Scientist: The target is a cell wall hydrolase from Caulobacteraceae, possibly just one domain of it: MDDASLLALCAFQEAAGEPDDGVAAIARVVLNRMARRYASDGAIAGTVLAPDQFSWTAFEMVGGRYRRVCHTPAEVAVRADGLLSKAQNFTSQWARVQRIIREVRAGAYVGPEYDRLTDQVVLYLNPRLSQATWANPARHVCDIGRHSFYRA

The starting binder is a nanobody: QVQLQESGGGLVQAGGSLRLSCAASGRTFSRTAMGWFRQAPGKEREFVAAVTASGGDTYYADSVKGRFTISRDNAKNTVFLQMNSLKPEDTAVYYCAGIAMVGGVLHLDMPQYWGKGTQVTVSS

The two are predicted to dock like this:
Amino acid sequence: MDDASLLALCAFQEAAGEPDDGVAAIARVVLNRMARRYASDGAIAGTVLAPDQFSWTAFEMVGGRYRRVCHTPAEVAVRADGLLSKAQNFTSQWARVQRIIREVRAGAYVGPEYDRLTDQVVLYLNPRLSQATWANPARHVCDIGRHSFYRA
Amino acid sequence: QVQLQESGGGLVQAGGSLRLSCAASGRTFSRTAMGWFRQAPGKEREFVAAVTASGGDTYYADSVKGRFTISRDNAKNTVFLQMNSLKPEDTAVYYCAGIAMVGGVLHLDMPQYWGKGTQVTVSS
Repeated sequence: MDDASLLALCAFQEAAGEPDDGVAAIARVVLNRMARRYASDGAIAGTVLAPDQFSWTAFEMVGGRYRRVCHTPAEVAVRADGLLSKAQNFTSQWARVQRIIREVRAGAYVGPEYDRLTDQVVLYLNPRLSQATWANPARHVCDIGRHSFYRA
Repeated sequence: QVQLQESGGGLVQAGGSLRLSCAASGRTFSRTAMGWFRQAPGKEREFVAAVTASGGDTYYADSVKGRFTISRDNAKNTVFLQMNSLKPEDTAVYYCAGIAMVGGVLHLDMPQYWGKGTQVTVSS
């Protein structure tokens, strides 16, 4: 899978239901992690597919329970390829995500909420569905859609 | 397969205390964040408290902060919920659960596995 497709897949899985600024923000977090070597080897694949960084890589609903379905890098890679094929079937949403990712990678994306992000932002969560010890007021940068964004 | 069994529920007067226990079977207990959820009649199941696999960090819903304390004993494969200053609003079935932690984020919306629940009833 090429880098542009993998970054777009990550944003699709994390934020397809979010505003455009929210989709762009996920991509920005991945790029910031790469630049800062935060849970990253400096490559898109080594950031998006890093162990235990994005739940869509290893977890899914199975029989009414949220379960880990991938335990090895090889299984994660196969899962990512399958999810890409499924995402491409949502023609309009996939094209929207690809456009946003292309603009973010080019440094051309602009948005009123997105523009509040800094190069230090490497963390986010949905505070209604999740918690983290790093999600405190001192690290908070902005909210976009249903996500809250944080510096390390 | 992990199996969870809650105990310690019952009927208690408002202002009273209860201690819930959750015994786990299976060797993944010590590697899994654990928590408690509750469901009152006619309401959605809601988060109460969680503790990381190491026991080092704890999390609480705003409605129970200062009154409830979660802890775990990895040697005994047990997680506990000490509930003090109980209110009628705390009446619910309490469920022990294994919770996914990914990227340092505790994912509360889809727990990995559940116990069968224990009834807590707080009378006014």

Where does it sit?

Colleague: Numbering sequentially along each chain, rather than by an antibody scheme, its CDR3 spans two target patches. One comprises D52 to S55, F59, M61 and Y66; the other, L125 and the loop from L129 to W134, which CDR2 also touches. The structures are modeled, and all effects on binding are predictions untested by experiment. Each mutant is compared with the template, the best design so far.

Scientist: What about V105N with L106K? Binder V105 packs against target L125 and W134, and L106 forms a backbone hydrogen bond with Q131.

Colleague: That mutant scores far below the template. No reliable pose emerges. Polar replacements may suit this hydrophobic stretch poorly, though either could be responsible.

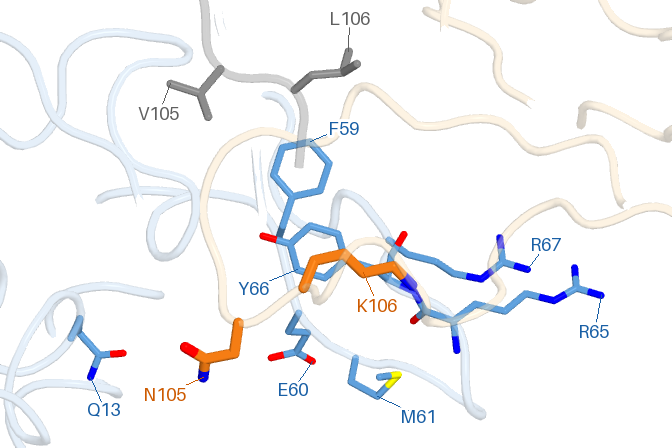
V105N and L106K, overlaid on the earlier pose near target F59, M61 and Y66, with old side chains gray, new ones orange and target residues blue. Only one of the repeated predictions is pictured each time, with dashes for its possible hydrogen bonds; only those that persist from model to model count as bonds in the text.

Scientist: And G104D with V105G? Binder G104 grazes target Q131, A132 and W134, beside V105's contacts.

Colleague: The pair scores below the template. Its placement is uncertain. Removing the valine's hydrophobic side chain could hurt, as could adding a charge.

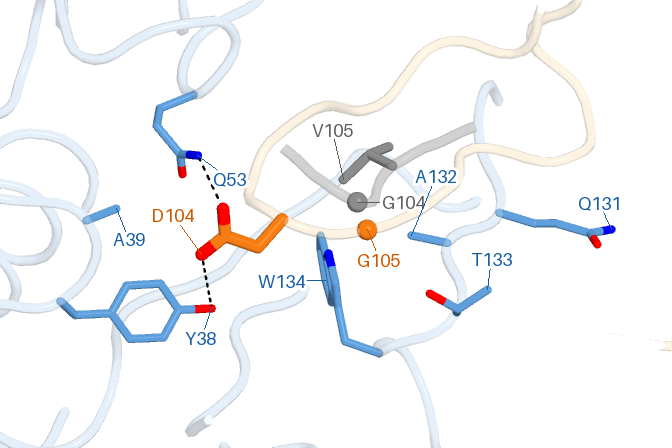
G104D and V105G with target Q131, A132, T133 and W134.

Scientist: Take V102I with Y113F. Binder V102 rests on target D52 through S55 and on F59, while Y113 has no stable contact.

Colleague: The score is level with the template's, so neither is kept. I102 retains those contacts except F54, and F113 brushes target R65. Both conservative changes seem tolerated.

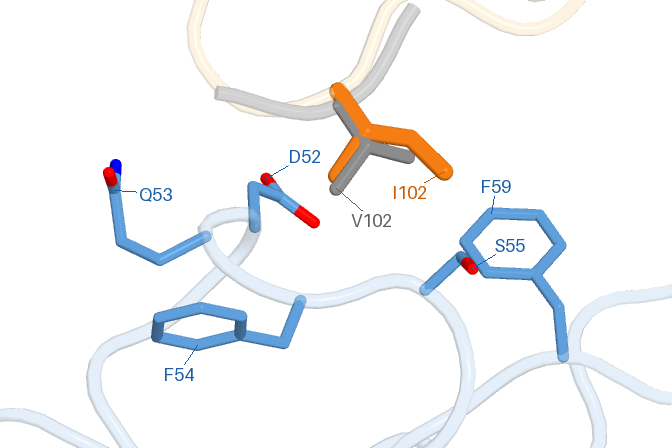
V102I with target D52, Q53, F54, S55 and F59.

Scientist: What does L108F do? The binder's leucine lies against target L129, S130 and Q131, with a backbone hydrogen bond to L129.

Colleague: It scores above the template and replaces it. F108 keeps those contacts, and hydrogen bonds appear from the backbones of binder Y60 and P111 to target Q131 and Y66, respectively. The broader ring may seat the nanobody better against the loop.

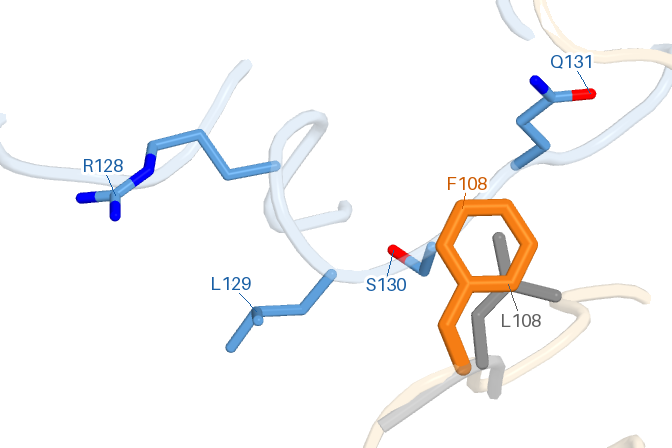
L108F with target R128, L129, S130 and Q131.

Scientist: Then G56V with P111I? Binder G56 makes no lasting contact, and P111 has that backbone bond to target Y66.

Colleague: Together they score above the template, and both carry forward. V56 still lacks a steady partner, I111 keeps the bond, and binder Q112 now meets target F59. Replacing proline might let CDR3 settle differently, but neither substitution can be credited alone.

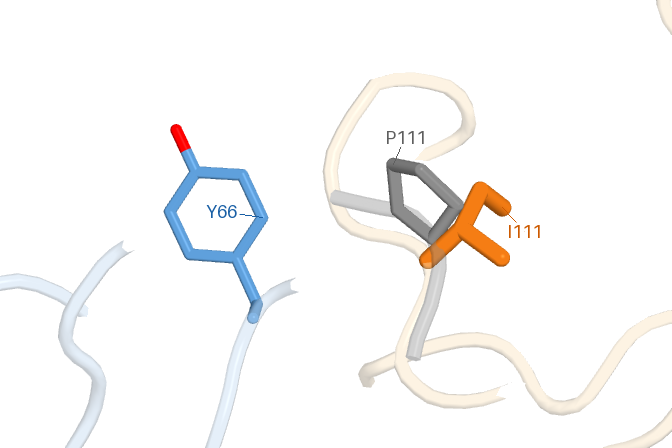
P111I with target Y66.

Scientist: How about F108Y, where the binder's ring covers target L129 to Q131 and its backbone bonds to L129?

Colleague: It scores about even with the template, so F108 stays. Tyrosine makes the same contacts, suggesting that the ring does the work and the hydroxyl adds little.

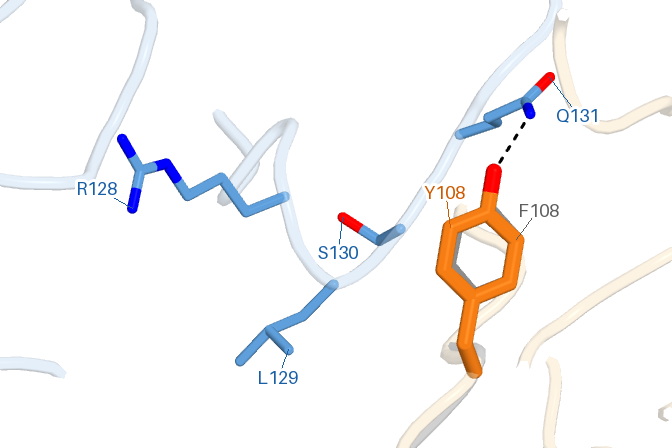
F108Y with target R128, L129, S130 and Q131.

Scientist: And M110L? The binder's methionine now nestles against target S55, F59 and Y66.

Colleague: This one scores below the template. Leucine reaches only Y66, and binder D109 loses its contact with target L129. A shorter, branched side chain probably cannot span the patch as flexible methionine does.

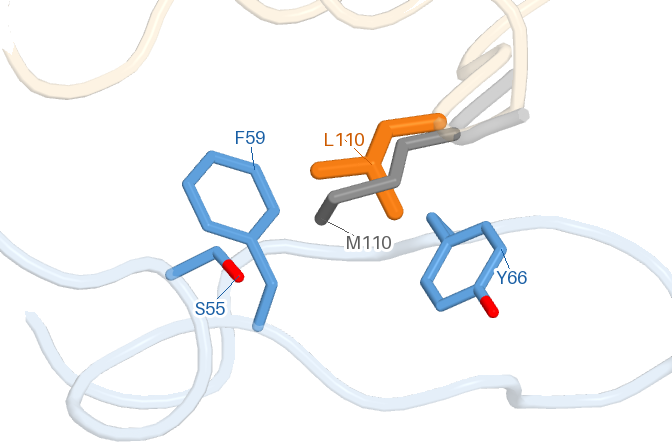
M110L with target S55, F59 and Y66.

Scientist: Consider G104S with H107R. Binder G104 skims target Q131, A132 and W134, and H107 lightly touches L129 and S130.

Colleague: The mutant scores above the template and takes its place. S104 hydrogen-bonds to target W134, while R107 only brushes S55, L129 and S130. Binder V102 loses target D52 and F59, and Q112 also loses F59. The new bond may outweigh those losses, but the serine's contribution is not isolated.

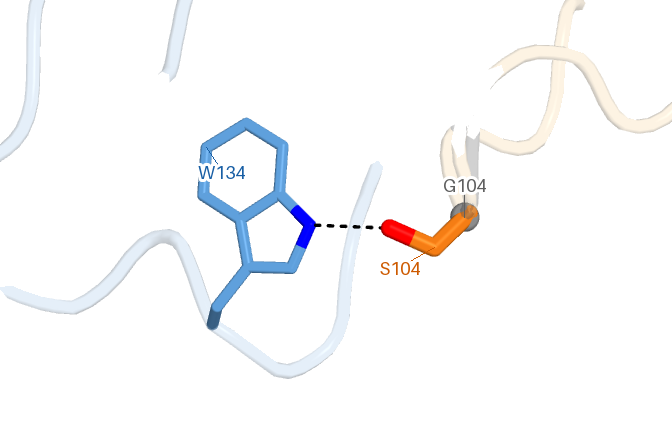
G104S with target W134.

Scientist: What of Y59N with R107K? Binder Y59, in CDR2, lies across target Q131, A132 and T133, while R107 has just those light contacts.

Colleague: They score far below the template. N59 touches and hydrogen-bonds to Q131 but misses A132 and T133, K107 no longer reaches S55, and binder Y60 loses its bond to Q131. A small amide seems a poor exchange for the ring's broad coverage, although the lysine may contribute.

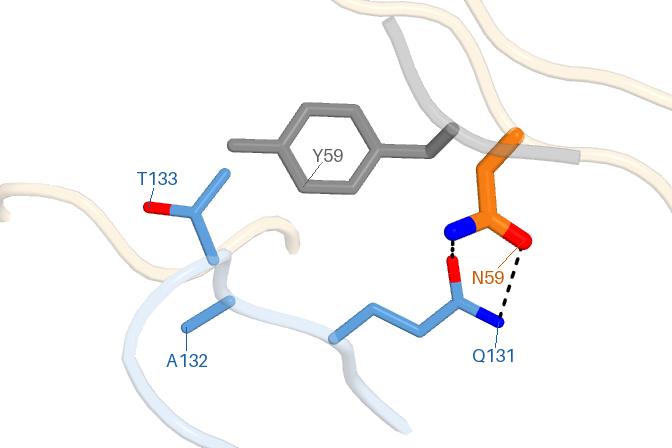
Y59N with target Q131, A132 and T133.

Scientist: Suppose we pair Y59A with L106N, changing that same binder ring and the leucine whose backbone bonds to target Q131.

Colleague: Again the score falls far below the template's. The model finds no convincing pose. Alanine removes the ring's packing surface and asparagine might alter CDR3's shape, but their effects cannot be separated.

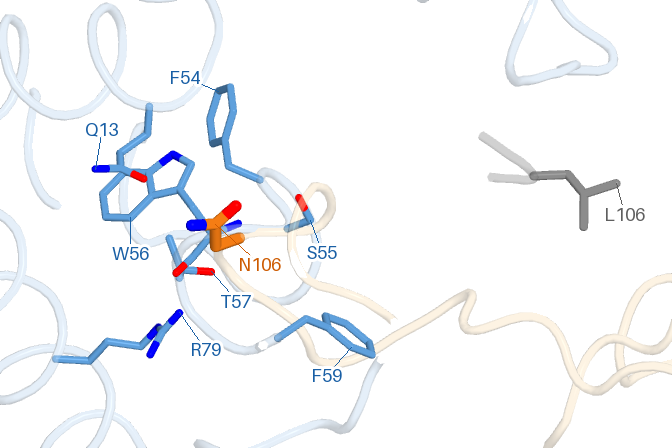
L106N, overlaid on the earlier pose, with target F54, S55, W56 and F59.

Scientist: And R107L with F108G? Binder R107 grazes target S55, L129 and S130, and F108 covers L129 to Q131.

Colleague: That combination scores far below the template. Its binding mode is unresolved. Glycine removes the ring and loosens the backbone, a plausible cause, though leucine could share the blame.

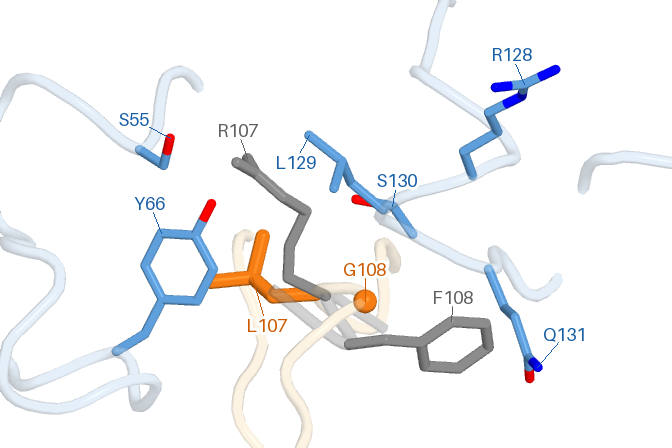
R107L and F108G with target S55, L129, S130 and Q131.

Scientist: What about V102T with F108T? Binder V102 now rests on target F54 and S55, and F108 on L129 to Q131.

Colleague: The two threonines score far below the template. T102 touches target D52 through S55. T108 keeps the backbone bond and adds hydrogen bonds to the backbone of L129 and S130, but loses the packing. Binder F47 and L106 gain contact with target Q131, and R107 bonds to S55, while Y60 loses its Q131 bond. The added polar contacts apparently cannot replace hydrophobic coverage at one or both positions.

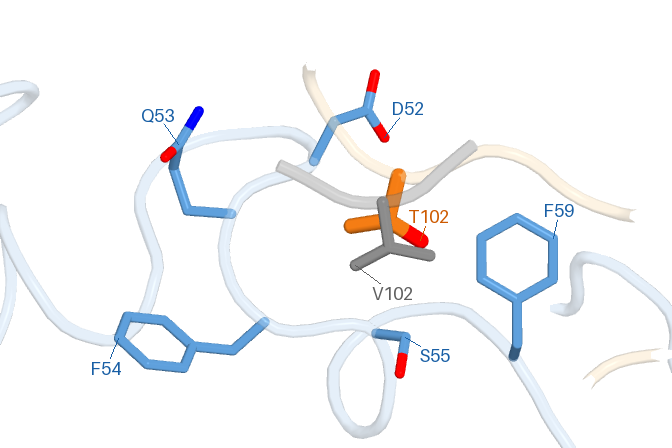
V102T with target D52, Q53, F54, S55 and F59.

Scientist: Take S104F with L106N. Binder S104 hydrogen-bonds to target W134, and L106's backbone to Q131.

Colleague: The result is a score far below the template's. No pose is dependable. Phenylalanine lacks serine's hydroxyl and may crowd the loop. Every mutant replacing L106 with a polar residue fares this way, though each carries a second substitution.

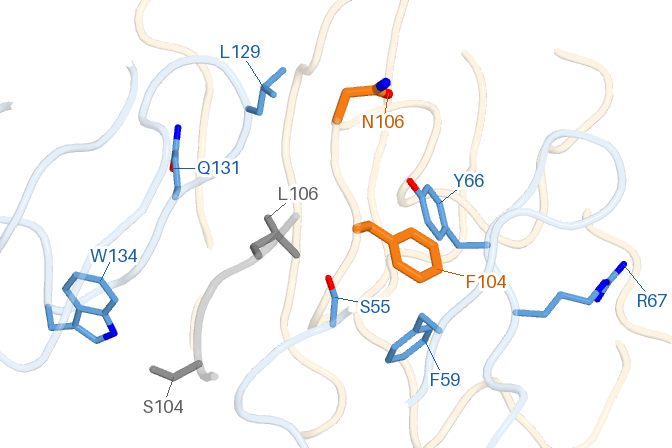
S104F and L106N, overlaid on the earlier pose, with target F59, Y66, Q131 and W134.

Scientist: What does M110W do to the binder's contact with target S55, F59 and Y66?

Colleague: It scores far below the template. The complex cannot be placed with confidence. Tryptophan is probably too bulky and rigid; together with leucine, it suggests that shape matters here beyond hydrophobicity.

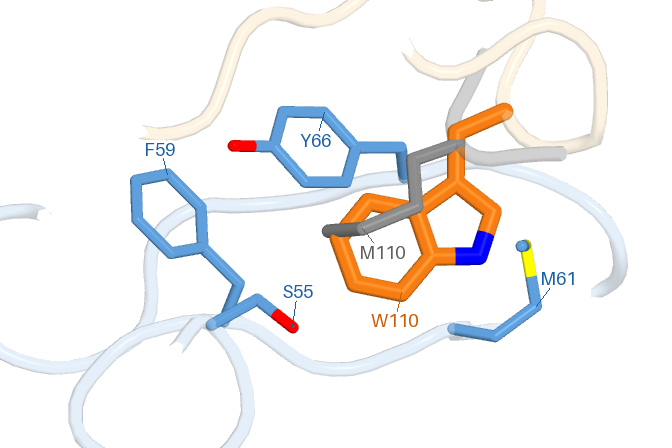
M110W with target S55, F59, M61 and Y66.

Scientist: And R107P, given that the binder's arginine only skims target S55, L129 and S130?

Colleague: Proline scores far below the template. It yields no trustworthy pose. Its constrained backbone may distort the segment between binder L106 and F108, both of which hydrogen-bond to the target loop.

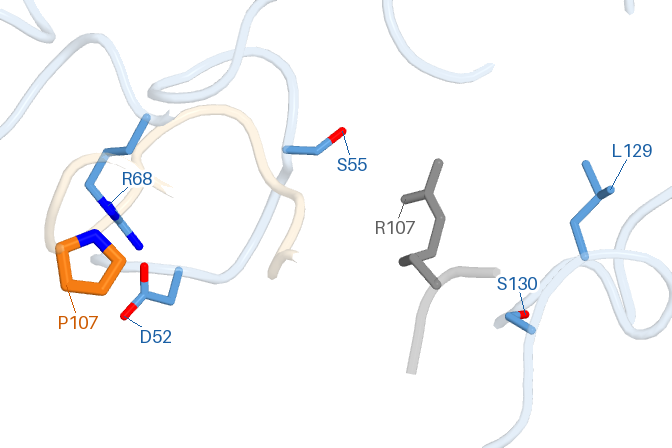
R107P, overlaid on the earlier pose, with target S55, L129 and S130.

Scientist: How about Y113N? The binder's tyrosine makes only glancing contact with target R65.

Colleague: It scores far below the template. N113 still grazes R65, so that contact does not explain it. Elsewhere, binder Y60 loses its bond to target Q131, A100 loses F59, V102 trades F54 for D52 and F59, and L106 gains packing on Q131. Since phenylalanine was tolerated, an aromatic ring may support CDR3's shape.

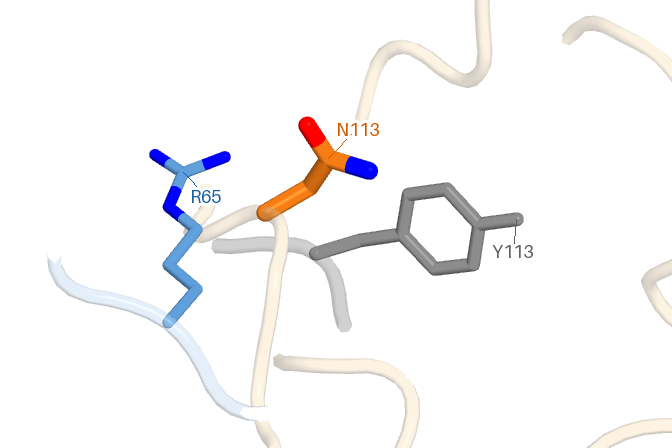
Y113N with target R65, the old binder overlaid on the new pose.

Scientist: Which design comes out best overall?

Colleague: The one carrying G56V, G104S, H107R, L108F and P111I. It scores far above the starting nanobody, with a confidently predicted interface: QVQLQESGGGLVQAGGSLRLSCAASGRTFSRTAMGWFRQAPGKEREFVAAVTASGVDTYYADSVKGRFTISRDNAKNTVFLQMNSLKPEDTAVYYCAGIAMVGSVLRFDMIQYWGKGTQVTVSS

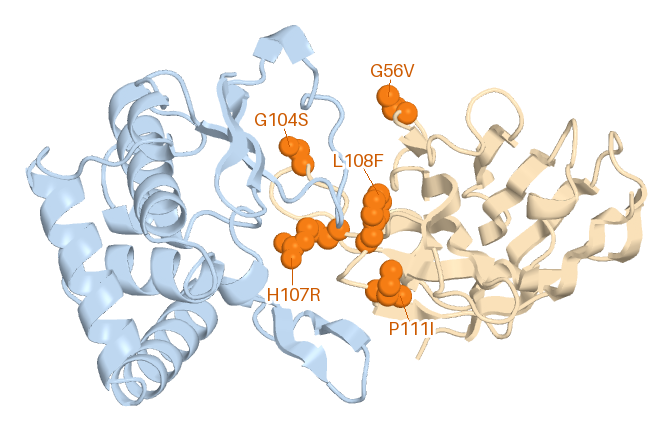
The whole final complex, with the target pale blue, the binder pale orange and side chains differing from the start as orange spheres.

Scientist: So what does this target want from a binder?

Colleague: The predictions favor a CDR3 that bridges both patches, with backbone hydrogen bonds from binder 103, 106, 108 and 111 to target D52, Q131, L129 and Y66, respectively. The clearest side-chain preferences are phenylalanine or tyrosine at binder 108, over target L129 to Q131, methionine at 110, against S55, F59 and Y66, and an aromatic at 113.

On evidence from paired substitutions, they also favor binder Y59 over target Q131 to T133, valine or isoleucine at 102, a small hydrogen-bonding serine at 104 beside W134, and hydrophobic residues at 105 and 106. They disfavor proline at 107, leucine or tryptophan at 110, and trading the aromatic rings for small or polar side chains, even when new hydrogen bonds form.